# Reshaping a nanobody against a Desulfovibrio cation transporter

The nanobody covers a patch of a Desulfovibrio cation transporter where a helix runs into a loop, beside a second helix bearing tryptophans. This surface offers methionines to pack against, positively charged arginines and exposed backbone for hydrogen bonds.

Target sequence, possibly a single domain: MEMLSFARYVRSFIPGRVRVRHPALRKPAVASEARMRLEGMRGIQSVEVNTETGSALILYNAKELTQDELIAEGVVWARWLNTKG

Starting nanobody: EVQLVESGGGLVQAGGSLRLSCAASGRTSSIDLMGWFRQAPGKERTFVARIQVGDGSTYYADSVKGRFTISRDNAKNTVYLQMNSLKPEDTAIYYCAASDPSSSTPGFSYWGQGTQVTVSS

Computed backbone of the complex, before any changes:
Amino acid sequence: MEMLSFARYVRSFIPGRVRVRHPALRKPAVASEARMRLEGMRGIQSVEVNTETGSALILYNAKELTQDELIAEGVVWARWLNTKG
Amino acid sequence: EVQLVESGGGLVQAGGSLRLSCAASGRTSSIDLMGWFRQAPGKERTFVARIQVGDGSTYYADSVKGRFTISRDNAKNTVYLQMNSLKPEDTAIYYCAASDPSSSTPGFSYWGQGTQVTVSS
């Protein structure tokens, strides 16, 4: 069920590119914190957050970071964002 | 919990060098990534460099490639940032950061208090 809890926030997901939407990302302080925490992590190439829609576009190196690893991290990220309401 | 303490900041002329240190203490056995961020006056904190604890691989922001080197003392849970060819735009508070994948808090979740680097022209 935890994998499904992340999936509900995913708007698109192809190798190297994932877009998610979460209402907490509409808060500028949350968006900034999320970007700072994710920037520089293994495989992450860029993080863009649109606070008007609450969406984040994440580009990543699919040869360094597998889909399964991304989903596992996504569960932790979704849980963290849920605490930011 | 993990504590990070930076040291080595100061005032230096453009073209000079500084070496920053970050000592990690506490429950450090699960830390997999350590890095440096910086915050210039009036700006958001931004990524500088990071090193993976396991394999030592490094990654740098474009603005510092070739001038800054991150390294780690394997025995002491200490990372360093060697800063060469410093420019006035490198003036910032430099923060050490760490990631613990076993934590319920994702990404870079541990942060130091910061050390000031001032580069005068």
């Amino acid at each position: 069920m935890e994998m499904l809890s992340f999936a509900r926030y995913v708007r698109s997901f192809i190798p190297g590119r994932v877009r998610v939407r979460h209402p907490a990302l509409r808060k500028p302080a949350v968006a900034s914190e999320a970007r700072m925490r994710l920037e520089g992590m293994r495989g992450i190439q860029s993080v863009e957050v649109n606070t008007e829609t609450g969406s984040a576009l994440i580009l990543y190196n699919a040869k360094e970071l597998t889909q399964d690893e991304l989903i596992a991290e996504g569960v932790v990220w979704a849980r963290w964002l849920n605490t930011k309401g | 919990e993990v504590q990070l303490v930076e040291s080595g900041g100061g005032l230096v002329q453009a073209g000079g060098s500084l070496r920053l240190s970050c000592a990690a203490s506490g429950r450090t056995s699960s830390i997999d990534l350590m890095g440096w961020f910086r915050q210039a006056p009036g700006k958001e904190r931004t990524f500088v460099a990071r090193i993976q604890v396991g394999d030592g691989s490094t990654y740098y922001a474009d603005s510092v490639k070739g001038r800054f080197t991150i390294s780690r003392d394997n025995a002491k849970n200490t990372v360093y940032l060697q800063m060469n060819s410093l420019k006035p735009e490198d003036t910032a508070i430099y923060y050490c950061a760490a990631s613990d994948p076993s934590s319920s808090t994702p990404g870079f979740s541990y942060w130091g208090q910061g050390t000031q680097v001032t580069v005068s022209s």

Nothing here is measured in a laboratory: a prediction model supplies the structures and judges each effect. Residues are numbered sequentially along each chain, not by an antibody scheme.

At the start, the binder's framework residues F37, E44, R45 and F47 meet target R35, M36, E39 and G40. Among its binding loops, CDR1 touches target M41, CDR2 bonds to target G40, and CDR3 reaches target R37, M41 and the tryptophan-bearing helix. Each mutant is made from and compared with the reference, the best design so far.

## G107→D, F108→Y and S109→W

This CDR3 mutant is predicted to bind far more weakly than the starting design. In the reference, F108 makes a backbone hydrogen bond with target R37 and rests against R37, G40 and M41, while binder G107 and S109 only graze the surface. The mutant cannot be placed reliably, perhaps because three larger side chains crowd the site.

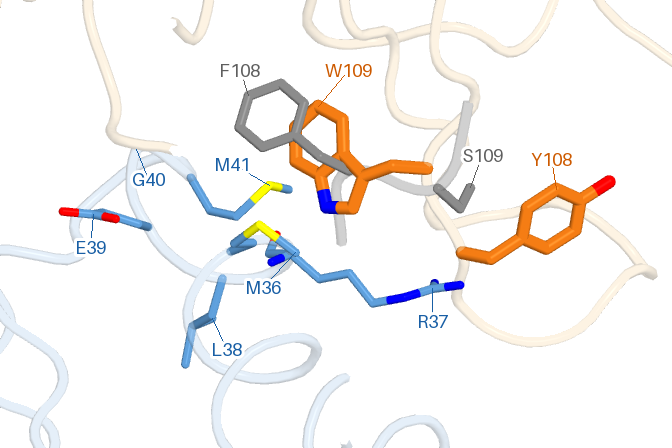
F108→Y and S109→W overlaid on the reference pose, with old side chains gray, new ones orange and target residues, including R37 and M41, blue. Here and below, any dashes link polar atoms that lie close in one sampled model; the text follows the consensus of the predictions, so the two can differ.

## R50→L and S104→N

Predicted binding is much weaker with this pair, and no dependable pose emerges. R50 in CDR2 donates a hydrogen bond to the backbone of target G40, which a leucine side chain cannot do. S104 in CDR3 merely brushes target V76, so the lost arginine is the likelier cause.

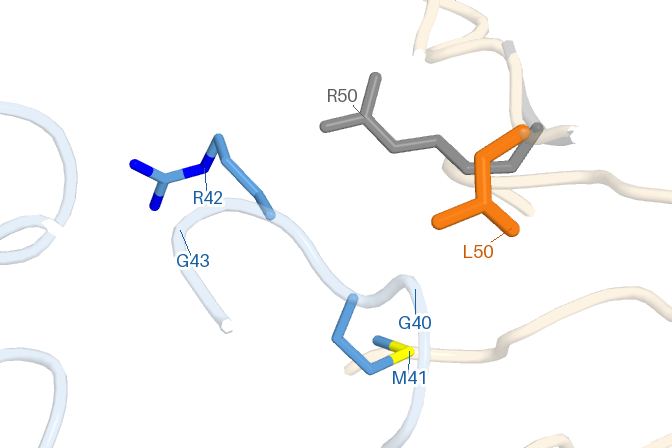
R50→L overlaid on the reference pose near target G40 and M41.

## L33→I, S103→T and F108→Q

Together these replacements give far weaker predicted binding. L33 in CDR1 and F108 both lie against target M41, whereas S103 in CDR3 has no steady contact. Polar glutamine may suit the methionine poorly, but the mutant's placement is too uncertain to show this.

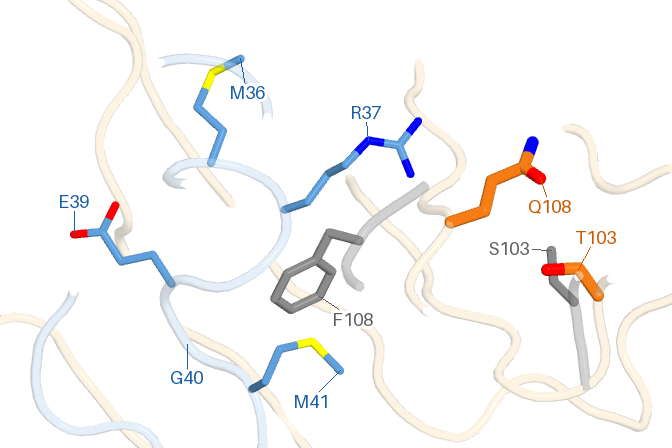
F108→Q and S103→T overlaid on the reference pose, with target R37 and M41.

## S99→N, G107→S and S109→D

The nanobody is expected to bind much more weakly after these CDR3 replacements. S99 originally sits against target M41, and binder G107 and S109 skim target R37. Larger polar groups might disturb this fit, although the new contacts cannot be established.

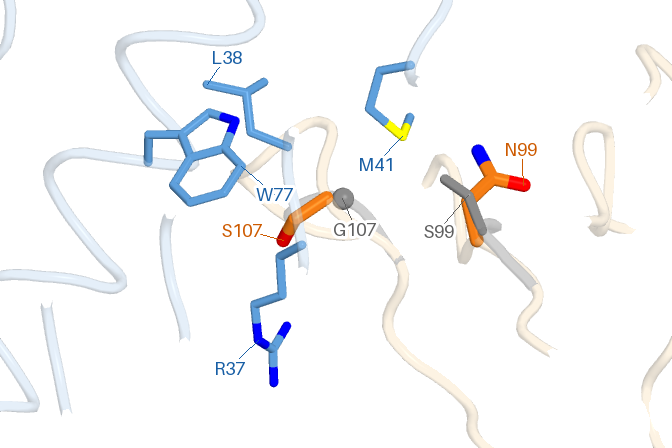
G107→S and S99→N overlaid on the reference pose, with target R37, M41 and W77.

## R50→P and F108→L

Computed affinity falls steeply, leaving no trustworthy pose. Proline cannot supply the arginine's hydrogen bond to target G40 and may distort the binder's backbone. Leucine keeps position 108 hydrophobic, and its own effect cannot be separated.

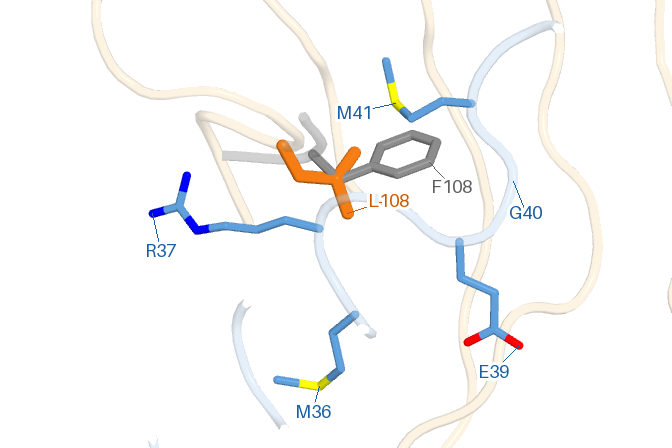
F108→L overlaid on the reference pose beside target R37, G40 and M41.

## S104→I and P106→M

This mutant is predicted to bind far more weakly, so the starting design remains the reference. P106 in CDR3 nestles against target V76, W77 and W80 while its backbone bonds to target R37. Flexible methionine may lose the shape that proline imposes, and isoleucine adds bulk near target V76. The model settles on no clear arrangement.

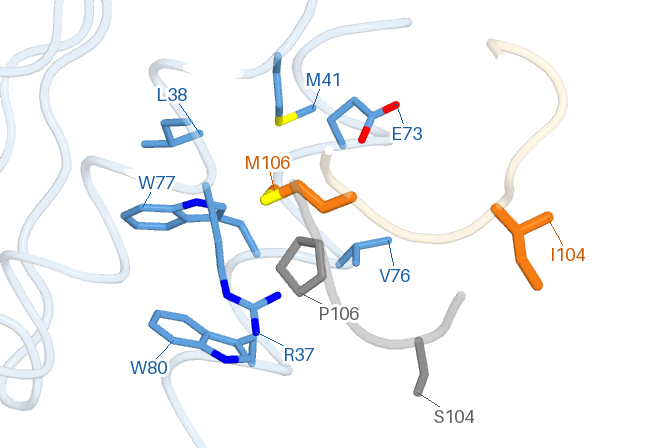
P106→M and S104→I with target V76, W77 and W80.

## S99→H and T105→E

This mutant is predicted to bind more tightly and becomes the reference. T105 in CDR3 only grazes target R37 and W80, but the negatively charged glutamate forms a salt bridge with R37. H99 keeps the serine's contact with target M41. The charge pair is a plausible source of the gain, though histidine may contribute.

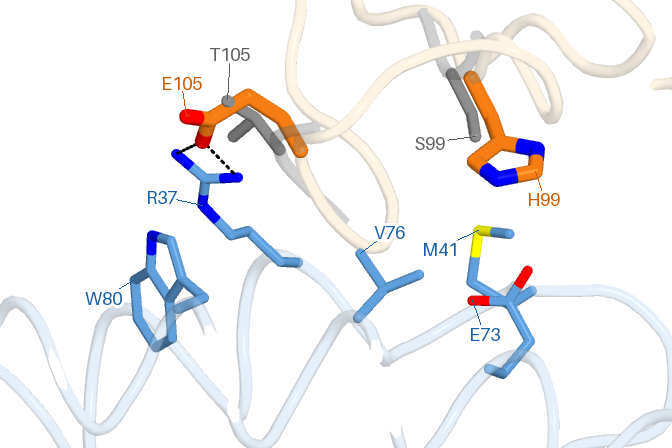
T105→E and S99→H with target R37, M41 and W80.

## L33→I and F108→I

Predicted binding tightens, and both isoleucines are carried forward. I33 holds on to target M41 and adds target R42, while I108 preserves the phenylalanine's backbone bond and packing partners. Elsewhere, binder F37 gains contact with target E39 and G40, and binder R50 shifts its hydrogen bond from the G40 backbone to that of E39. Compact, branched side chains may let the surfaces settle together. The earlier loss involving L33→I therefore probably reflects its context.

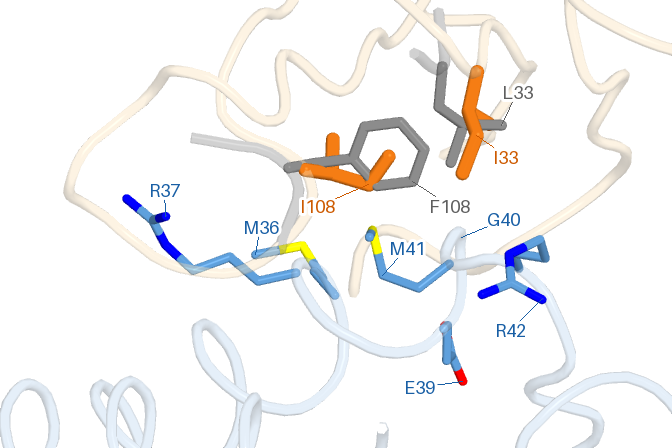
F108→I and L33→I with target R37, M41 and R42.

## H99→I and I108→W

Much weaker binding is predicted for this pair. I99 scarcely reaches target M41. W108 keeps its contacts with target R37 and bonds to the E39 backbone, but gives up packing on G40 and M41. Binder I33 also loses target M41, and binder F37 loses target E39 and G40. Although R50 regains its bond to target G40, the pattern suggests that tryptophan is too bulky here.

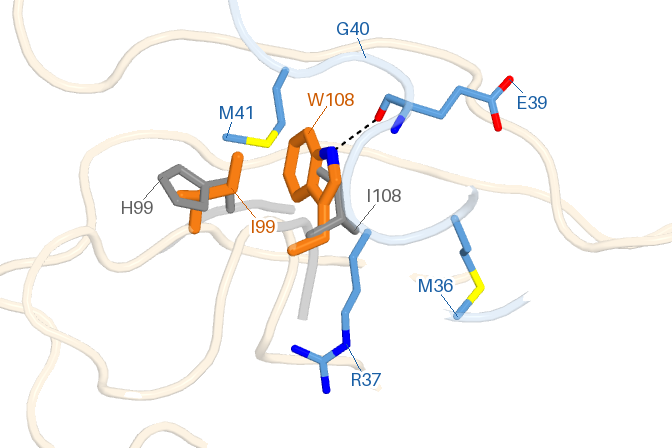
I108→W and H99→I with target R37, E39 and M41.

## E105→L and I108→L

The double leucine mutant is predicted to bind more weakly. Uncharged L105 loses the salt bridge to target R37 and the glutamate's packing on target W80. L108 retains the isoleucine's contacts, which points toward position 105. However, binder F37 also loses target G40, and binder R50 loses its bond to target E39.

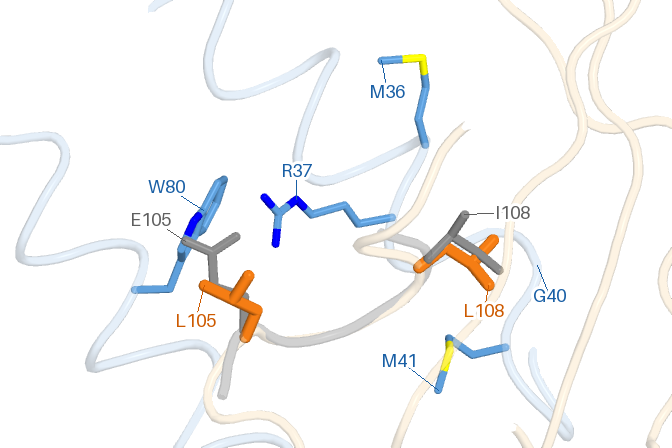
I108→L and E105→L with target R37, M41 and W80.

## H99→F and P106→Y

These aromatic replacements sharply lower predicted affinity. In the reference, H99 lies against target M41, and P106 fits against the target's tryptophan-bearing helix. Tyrosine may be too large for the proline's niche, but there is no reliable pose to confirm it.

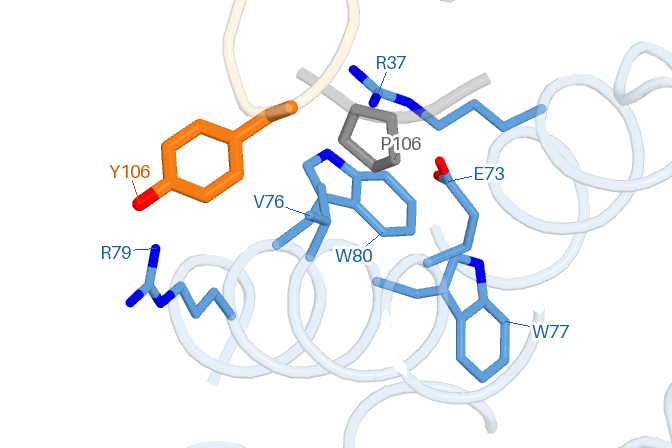
P106→Y beside target V76, W77 and W80.

## S104→E and G107→A

The model predicts far weaker binding. E104, like serine, only brushes target V76. A107 makes more contact than glycine, packing on target R37 and M41 and bonding through its backbone to target E73. Despite further new contacts by binder R50 and I108, others disappear: I33 with target M41, F37 with target E39, and the R45 backbone bond to target R35. Even an added methyl group may shift the nanobody off its seat.

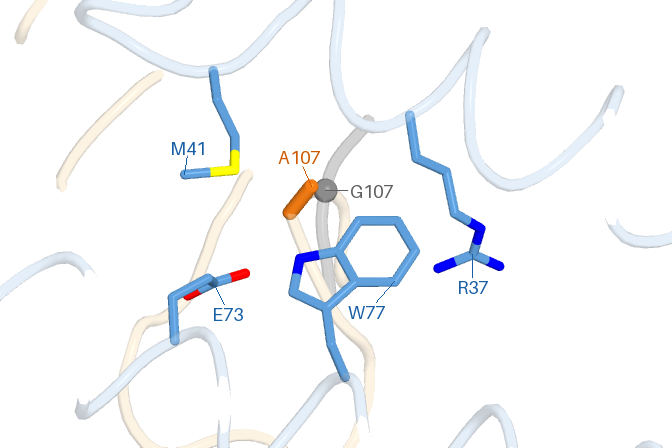
G107→A among target R37, M41, E73 and W77.

## I33→W, S104→T and P106→L

With these replacements, the nanobody is predicted to bind much more weakly, and its position becomes uncertain. Threonine is a modest change near target V76. More probably, tryptophan crowds target M41 and R42, or leucine fails to reproduce the proline's fit against the helix.

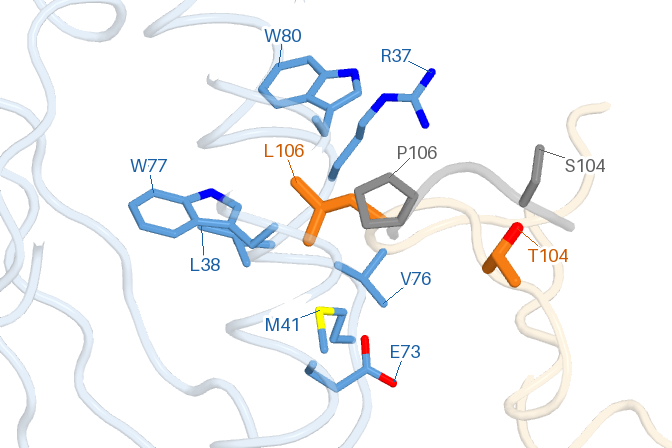
P106→L and S104→T with target V76, W77 and W80.

## S57→N, Y59→F and P101→R

Tighter binding is predicted, and all three replacements enter the reference. In CDR2, N57 gains a glancing contact with target E64, and F59 rests on the target's strand residue Q45 just as tyrosine does. Position 101 in CDR3 has no steady contact before or after. These contacts do not explain the improvement.

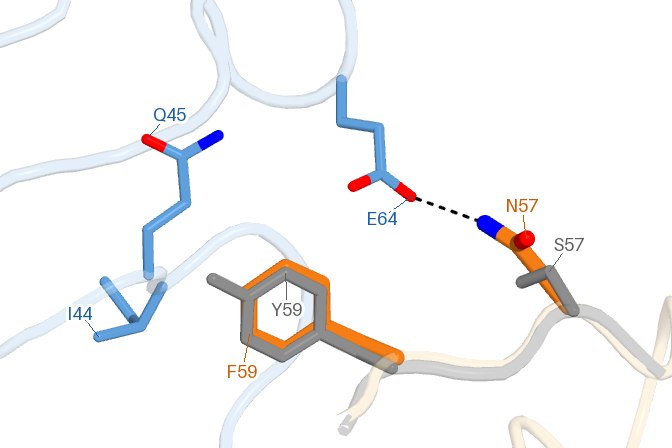
Y59→F and S57→N with target Q45 and E64.

## I33→L and G107→F

Modelled binding becomes far weaker, with no credible pose. Leucine contacts target M41 in the starting design, so its return seems the smaller problem. Phenylalanine probably finds too little room where glycine skirts target R37, M41 and W77.

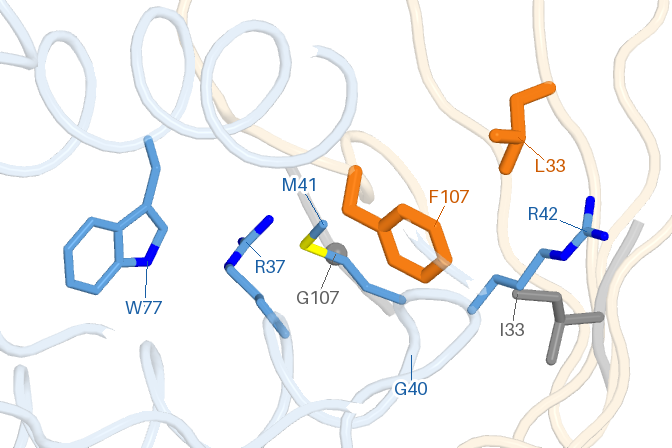
G107→F and I33→L with target R37, M41 and W77.

## R50→V and F59→I

This CDR2 mutant is expected to bind much more weakly. In the reference, R50 now bonds to the backbones of target E39, M41 and I44. Valine's side chain can make none of these bonds, and isoleucine removes the ring lying on target Q45. Either loss could matter, as the mutant's contacts remain unresolved.

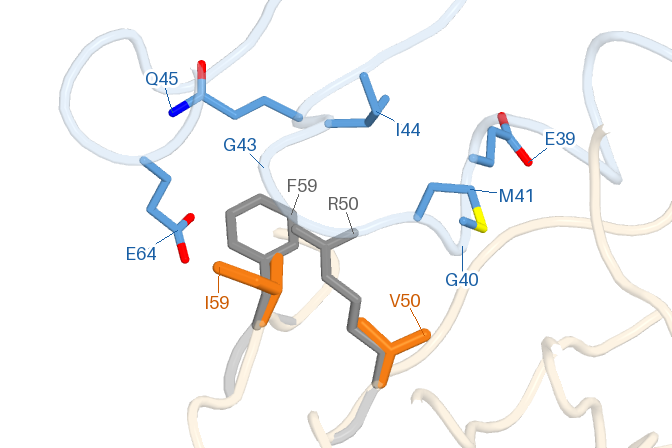
R50→V and F59→I overlaid on the reference pose, with target E39, M41, I44 and Q45.

## F59→S and P106→W

A large drop in predicted affinity follows, and the model cannot place the nanobody with confidence. Serine offers target Q45 little packing surface, while tryptophan probably overfills the proline's site.

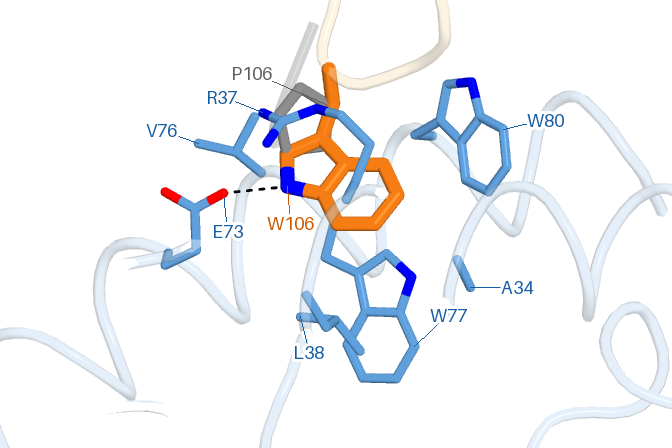
P106→W beside target V76, W77 and W80.

## N57→V and I108→V

Predicted binding is essentially unchanged, and the reference stays. V57 still only grazes target E64. V108 keeps the backbone bond to target R37 and the packing on R37 and G40, and binder R50 adds contact with target G40. A slightly smaller branched side chain appears sufficient at 108.

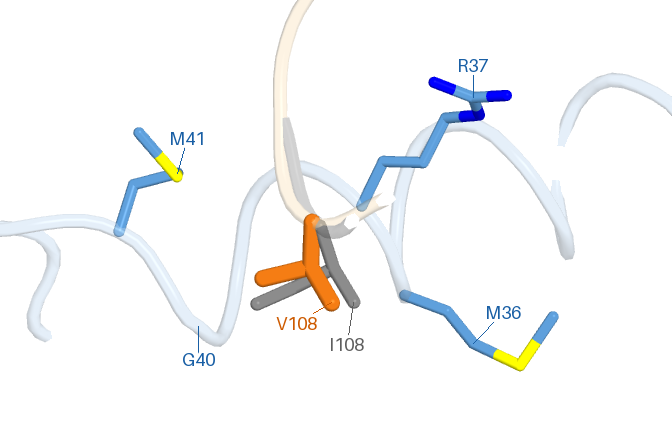
I108→V beside target R37 and G40.

## Q52→S, H99→Q and P106→L

This mutant is predicted to bind far more weakly. The replacements alter the packing partners of target R42 (Q52 in CDR2), target M41 (H99) and the target's tryptophans (P106). No dependable pose separates their effects, although every mutant lacking this proline fares similarly.

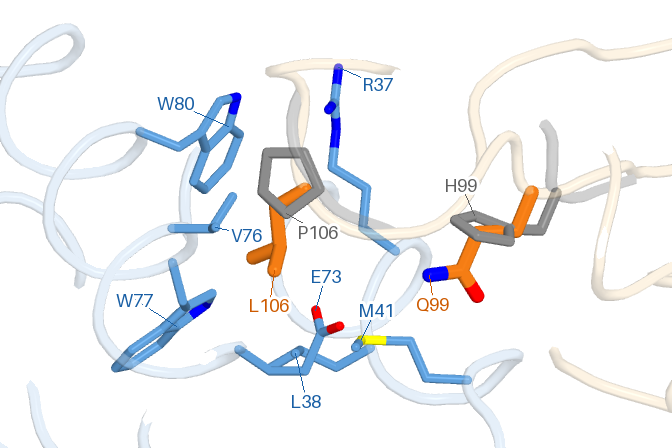
P106→L and H99→Q with target M41, W77 and W80.

## The resulting design

The best design carries L33→I, S57→N, Y59→F, S99→H, P101→R, T105→E and F108→I. Its interface is modelled with confidence, and it is predicted to bind far more tightly than the starting nanobody.

Final sequence: EVQLVESGGGLVQAGGSLRLSCAASGRTSSIDIMGWFRQAPGKERTFVARIQVGDGNTFYADSVKGRFTISRDNAKNTVYLQMNSLKPEDTAIYYCAAHDRSSSEPGISYWGQGTQVTVSS

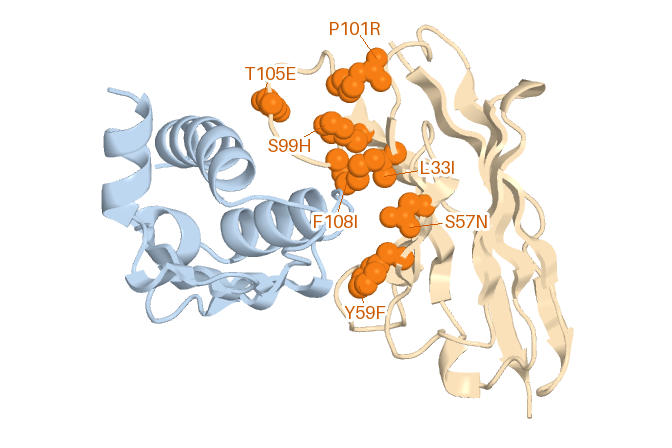
The final complex, with the target pale blue, the binder pale orange and the replaced side chains as orange spheres.

## What this target wants from a binder

The predictions favor a CDR3 that surrounds target R37, with glutamate at 105 for a salt bridge, proline at 106 against the tryptophan-bearing helix, glycine at 107, and isoleucine or valine at 108. Around target M41, they favor isoleucine at 33, histidine at 99 and an arginine at 50 that bonds to exposed backbone. Binder Q52 and F59 cover target R42 and Q45, while the framework packs on target M36 and pairs its E44 with target R35.

The predictions disfavor replacing binder R50, P106 or G107, removing the charge at 105, and placing tryptophan at 33 or a bulkier or polar residue at 108. Because every mutant combines replacements, these preferences are inferences from recurring patterns.